Substitutions in an antibody Fv against a winged helix-turn-helix regulator

The target was a winged helix-turn-helix transcriptional regulator from an Anaerolineae bacterium.

Target sequence: MEDLSHSDAERQADIFSVLSNPKRILILRALAEGELSVGDVAQMVDISMQNASHHLRLMKDKGILIRHRKGQSIFYQIAAPEIVAGILEMDPDPAELKDE

Starting heavy (HC) and light (LC) chains, each numbered sequentially: VH: EVQLQESGPSLVKPSQTLSLTCSVTGDSVGLRAWSWIRKFPGNKLEYMGYIRRAGIINYHPSLKSRISITRDTSKNQYYLQLNSVTTEDTATYYCARQNKGYWGQGTSVTVSS VL: DIVLTQSPATLSVTPGDSVSLSCRASQSVNQALHWYQQKSHESPRLLIKYASILQSGIPSRFSGSGSGTDFTLSINSVETEDFGMYFCQQFFDSVITFGGGTKLEIK

All structures and effects on binding are estimates from structure prediction, and none was measured.

The first candidate carried HC Leu31→Tyr/LC Ile96→Trp. The leucine had rested against target Pro94 and Leu97, while the isoleucine had no steady contact. Predicted binding was essentially unchanged. HC Tyr31 lay against target Leu97 and Lys98, and LC Trp96 reached target Glu33, but HC Lys100 lost its salt bridge to target Asp91. Gains and losses may have cancelled, and the starting design remained the current lead.

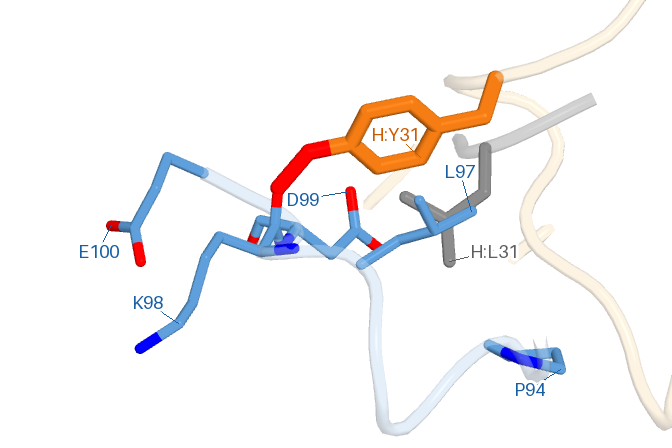
HC Leu31→Tyr near target Pro94, Leu97 and Lys98, with the old side chain gray, the new one orange and target residues blue. Only one of the repeated predictions is pictured each time, with dashes for its possible hydrogen bonds; some don't hold up in repeat predictions, and the text doesn't count them.

In LC Ile53→His/Gln55→Lys/Phe92→Asn, the isoleucine had touched target Pro81, the phenylalanine target Gln77, and the glutamine nothing consistently. The predicted effect on binding was strongly negative. No reliable pose emerged, so the loss of nonpolar packing is only a possible cause.

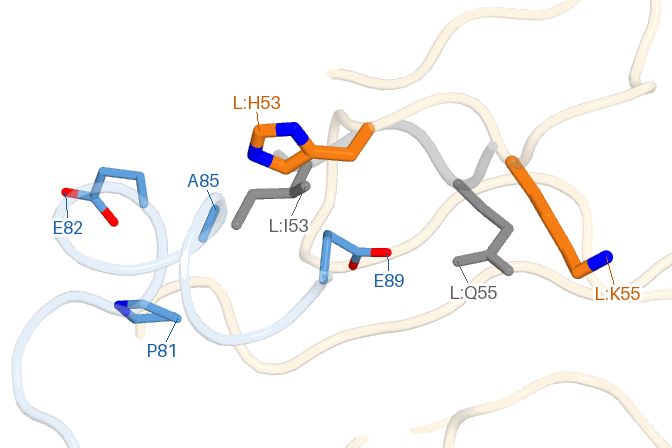
LC Ile53→His/Gln55→Lys near target Pro81, Glu82, Ala85 and Glu89.

HC Leu31→Tyr/Arg53→His repeated the tyrosine substitution and replaced an arginine that touched target Met44 and Leu97. The pair had a roughly neutral influence on modelled binding. HC Tyr31 met target Pro94, and HC His53 stayed against target Met44 without the arginine's hydrogen bond to its backbone, which suggests that bond was dispensable.

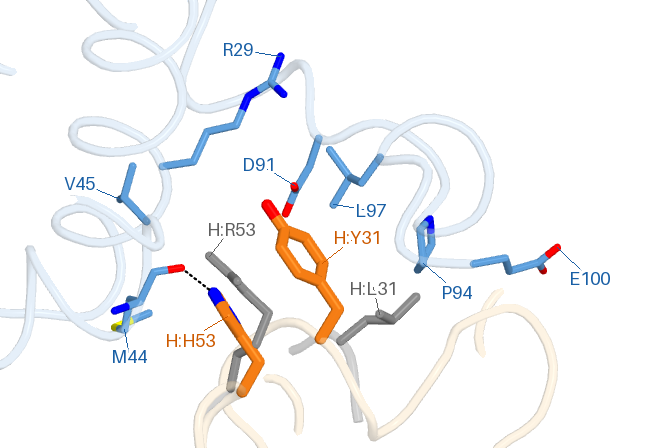
HC Leu31→Tyr/Arg53→His near target Met44, Pro94 and Leu97.

HC Arg53→Lys/LC Asp93→Tyr/LC Ser94→Asp altered the same arginine, an aspartate that grazed target Glu35 and Lys70, and a serine hydrogen-bonded to both. When these were modelled, the complex was greatly destabilized. The binder could not be placed reliably, although repulsion between LC Asp94 and target Glu35 is conceivable.

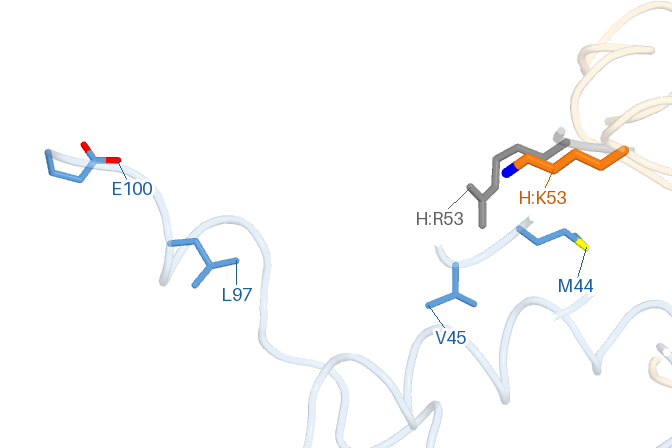
HC Arg53→Lys near target Met44, Val45 and Leu97.

HC Arg32→Ser/LC Phe92→Ile removed an arginine contacting target Asp91 and Pro92, along with the ring against target Gln77. Predicted binding was sharply reduced. Without a dependable structure, the loss could not be assigned to either substitution.

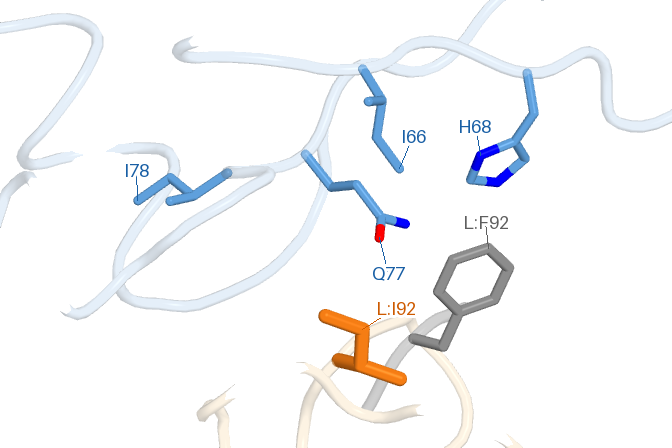
LC Phe92→Ile near target Ile66, His68 and Gln77.

In HC Arg53→Lys/HC Gln98→Tyr/LC Ser94→Arg, the original residues had hydrogen-bonded to target Met44, to Glu33, and to Glu35 and Lys70, respectively. The computed effect on binding was strongly negative, and the pose was again uncertain. The bulkier tyrosine and arginine may have crowded these close polar contacts.

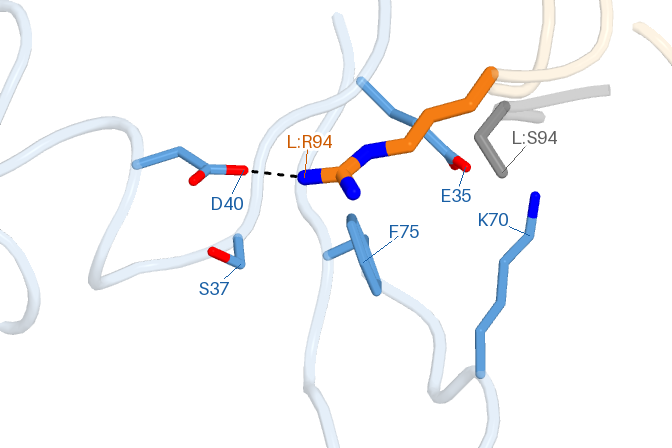
LC Ser94→Arg near target Glu35, Asp40 and Lys70.

HC Leu31→Tyr/Arg53→His/Asn99→Ile extended the earlier pair to an asparagine hydrogen-bonded to the backbone of target Ala32. The combination was predicted to favor binding strongly and became the current lead. The pose shifted, and HC Ile99 settled against target Glu33 and Leu88. Because the pair alone had been neutral, the gain in this background was attributable to the isoleucine, probably through burial of its branched, nonpolar side chain beside the target leucine.

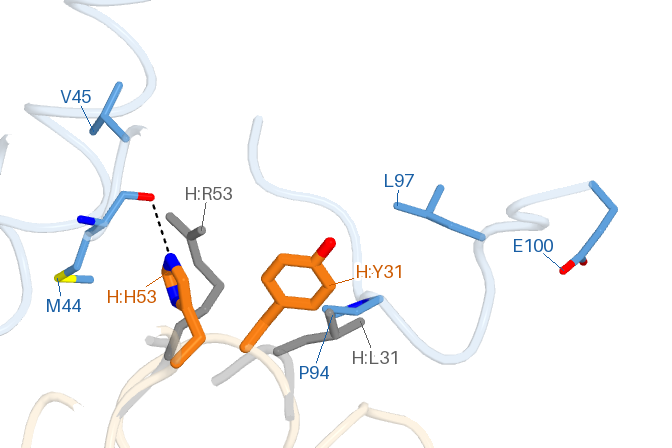
HC Leu31→Tyr/Arg53→His near target Met44, Val45 and Pro94.

In HC His53→Trp/LC Ile53→Val, the histidine had contacted target Met44 and the isoleucine target Val84. The modelled complex was destabilized relative to the current lead. The tryptophan additionally reached target Arg29 and Ala30, but the shorter valine lost contact and HC Ile99 left target Leu88. The lost nonpolar packing apparently outweighed the gain.

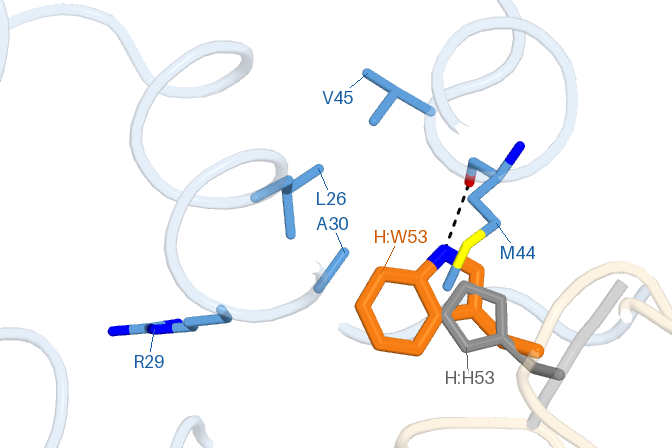
HC His53→Trp near target Arg29, Ala30 and Met44.

HC Ala54→Lys/LC Lys49→Arg changed an alanine beside target Gln43 and Met44 and a framework lysine lying on target Leu88. Predicted binding was reduced. HC Lys54 kept only target Gln43, and LC Arg49 traded the leucine contact for a salt bridge to target Glu89. HC Arg52 also parted from target Glu33, so the new charge pair probably did not repay the losses.

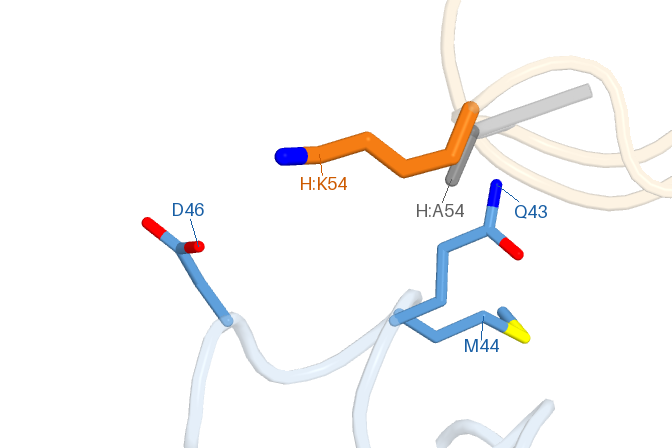
HC Ala54→Lys near target Gln43, Met44 and Asp46.

HC Arg32→Tyr/HC Tyr50→Phe/LC Phe91→Tyr replaced an arginine salt-bridged to target Asp91 and two rings that only brushed the target. The expected effect on binding was strongly negative. HC Tyr32 contacted target Pro92 but could not supply the charge, while HC Ile99 left target Leu88 and HC Lys100 lost its hydrogen bond to target Asp91. Loosening of the loop carrying those two binder residues may have contributed.

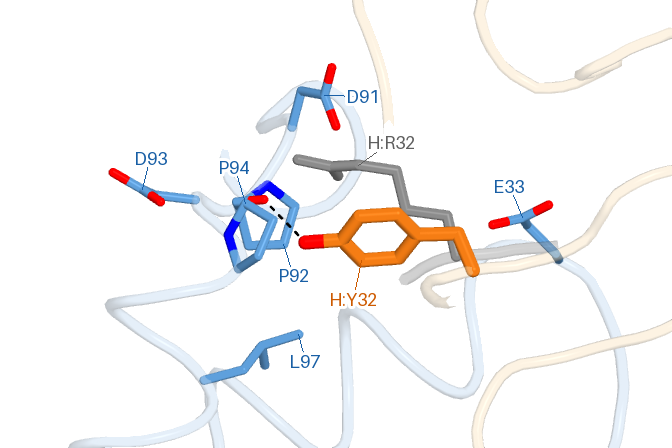
HC Arg32→Tyr near target Asp91, Pro92 and Asp93.

In HC Arg52→Ser/LC Asp93→Glu/LC Ser94→Gly, the arginine had hydrogen-bonded to the backbone of target Ala30 and Glu33 and lain across Leu36 and Met44. Both LC residues had adjoined target Glu35. These substitutions strongly disfavored modelled binding. HC Ser52 retained only target Met44, and LC Gly94 lost the hydrogen bond to target Glu35, although LC Glu93 now touched that residue. Serine was presumably too short to replace the arginine's anchoring.

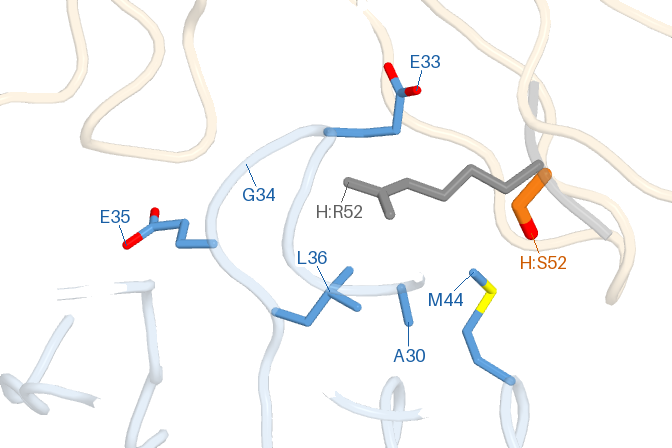
HC Arg52→Ser near target Ala30, Glu33, Leu36 and Met44.

HC Gly26→Lys/Ile99→Val/Lys100→Met altered a glycine grazing target Ala95, the isoleucine on target Glu33 and Leu88, and a lysine engaging target Asp91 and Asp93. The modelled complex was greatly destabilized. In a shifted pose, the valine fell short of target Leu88 and the uncharged methionine found no steady partner. Both losses plausibly mattered.

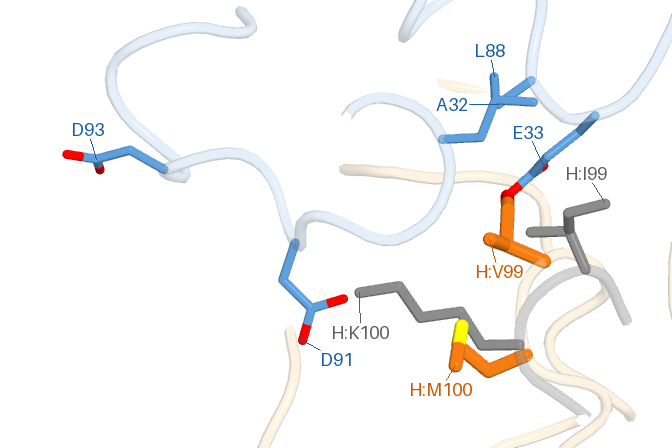
HC Ile99→Val/Lys100→Met near target Glu33, Leu88, Asp91 and Asp93.

In LC Gln31→Lys/Ile96→Trp, only the glutamine had held a steady contact, with target Pro81. Predicted binding was reduced. The lysine kept that contact, and the tryptophan merely skimmed target Glu33 and Gly34. Polar contacts formed with target Glu82 and Glu89 as packing on Val84 and Leu88 was lost, probably a poor exchange.

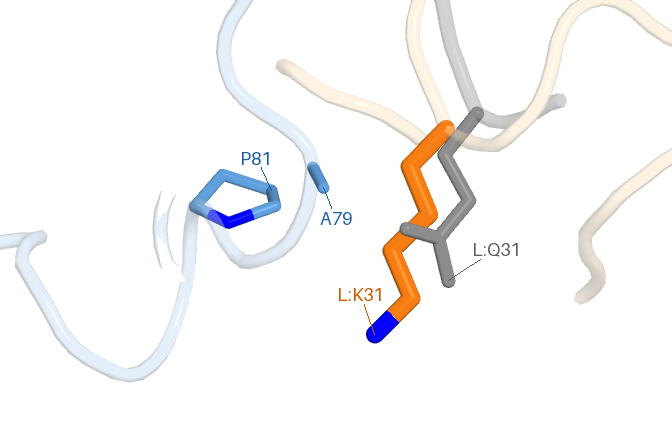
LC Gln31→Lys near target Ala79 and Pro81.

HC Asp27→Ile/Ser28→Leu replaced an aspartate lying against target Asp93 and Pro94 and a serine without a steady partner. The predicted effect on binding was positive, and this candidate became the current lead. HC Ile27 touched target Asp93 without charge repulsion, while HC Leu28 lay along target Pro94 to Glu96 and formed a backbone hydrogen bond with the proline. HC Arg97 also gained a salt bridge to target Asp93. Either substitution could explain the improvement.

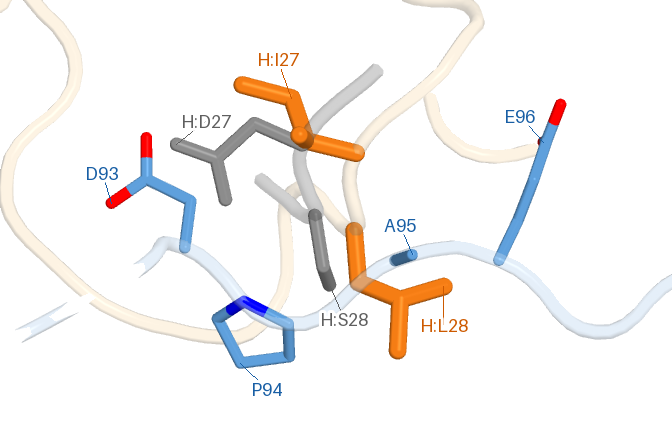
HC Asp27→Ile/Ser28→Leu near target Asp93, Pro94, Ala95 and Glu96.

In HC Tyr31→Phe/HC Arg32→Gly/LC Ile96→Trp, the tyrosine had touched target Pro94, the arginine had paired with target Asp91 and Asp93, and the isoleucine lacked a partner. The set favored predicted binding and was carried forward as the current lead. HC Phe31 moved onto target Leu26, Arg29, Ala30 and Met44, while HC Lys100 and HC Tyr102 engaged target Asp93. HC Leu28 lost its contacts, and the tryptophan remained marginal. Glycine may have freed the loop to bury the ring in this largely nonpolar patch, but no substitution was isolated.

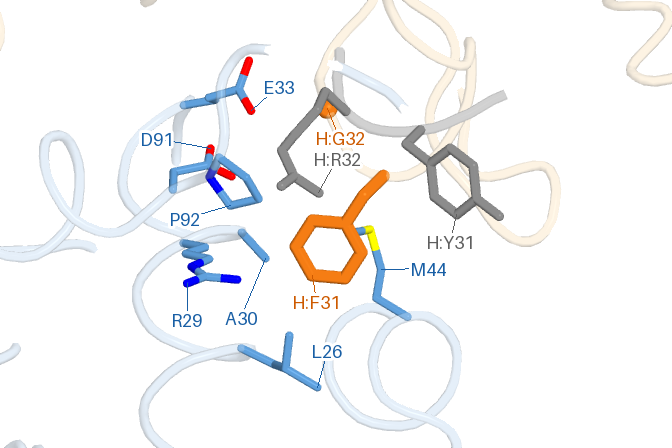
HC Tyr31→Phe/Arg32→Gly near target Leu26, Arg29, Ala30 and Met44.

HC Ile27→Asp/Leu28→Ser/Ile99→Met restored two starting residues at positions now making little or no contact and replaced the isoleucine on target Glu33 and Leu88. The modelled complex was destabilized. The methionine missed target Leu88, and HC Phe31 withdrew from target Leu26, Arg29 and Ala30. The reverted positions may have been supporting the ring's placement indirectly, and the unbranched methionine may have fitted less well.

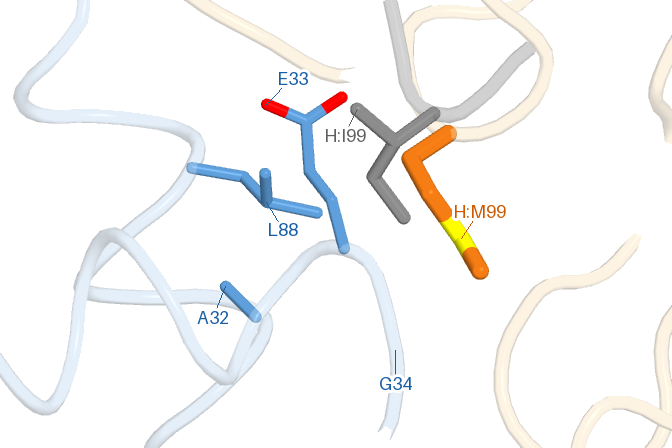
HC Ile99→Met near target Ala32, Glu33 and Leu88.

HC Arg52→Asn/Tyr102→Phe changed the arginine hydrogen-bonded to the backbone of target Ala30, Glu33 and Gly34, and a tyrosine hydrogen-bonded to target Asp93. Predicted binding was sharply reduced. Like serine earlier, asparagine kept only target Met44. The phenylalanine, lacking a hydroxyl, lost target Asp93, and HC Lys100 also disengaged. The repeated loss suggests a need for arginine's reach at HC position 52, although it was never changed alone.

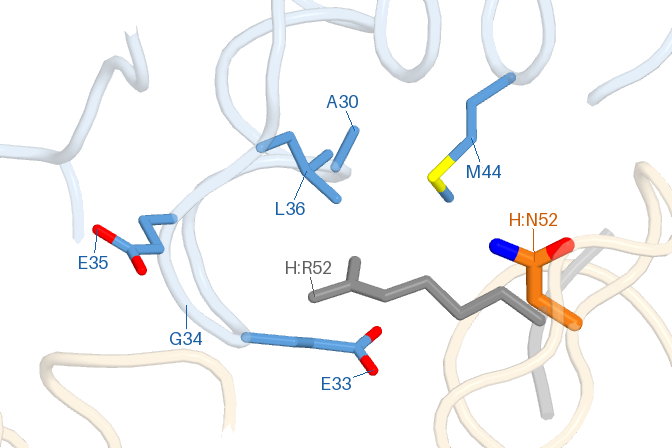
HC Arg52→Asn near target Ala30, Glu33, Gly34 and Met44.

The best design overall carried HC Asp27→Ile/Ser28→Leu/Leu31→Phe/Arg32→Gly/Arg53→His/Asn99→Ile and LC Ile96→Trp. It was predicted to bind far better than the starting design, with a confidently modelled interface.

Final sequence: VH: EVQLQESGPSLVKPSQTLSLTCSVTGILVGFGAWSWIRKFPGNKLEYMGYIRHAGIINYHPSLKSRISITRDTSKNQYYLQLNSVTTEDTATYYCARQIKGYWGQGTSVTVSS VL: DIVLTQSPATLSVTPGDSVSLSCRASQSVNQALHWYQQKSHESPRLLIKYASILQSGIPSRFSGSGSGTDFTLSINSVETEDFGMYFCQQFFDSVWTFGGGTKLEIK

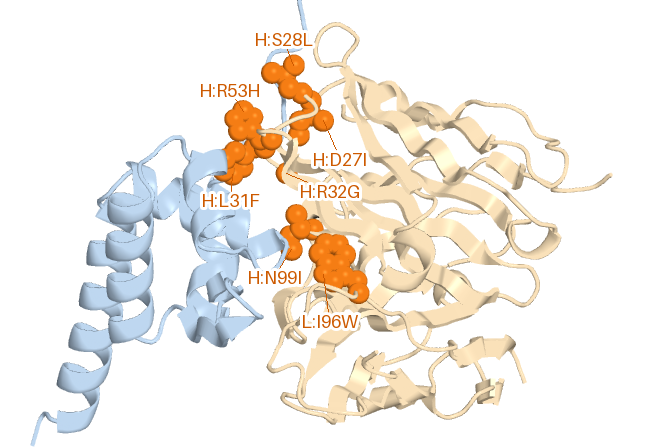
The final complex, with the target pale blue, the binder pale orange and side chains differing from the start as orange spheres.

The predictions favored nonpolar side chains against the target's helices. The clearest case was isoleucine at HC position 99 against target Leu88, where candidates with valine or methionine fared worse. Less direct evidence supported HC Phe31 beside a flexible HC Gly32 for the patch around target Leu26 and Met44, LC Ile53 for target Val84 and Ala85, and LC Phe92 for the strand at target Gln77.

The favored polar anchors were HC Arg52 on the backbone of target Ala30, Glu33 and Gly34, and a small LC Ser94 at target Glu35. The acidic loop containing target Asp91 and Asp93 was best met by positive charges and hydrogen-bond donors, supplied by HC Arg97, HC Lys100 and HC Tyr102, with nonpolar residues at HC positions 27 and 28. The predictions argued against shortening HC Arg52, neutralizing HC Lys100, placing an acid beside that loop, or trading packing on target Val84 and Leu88 for a salt bridge to Glu89.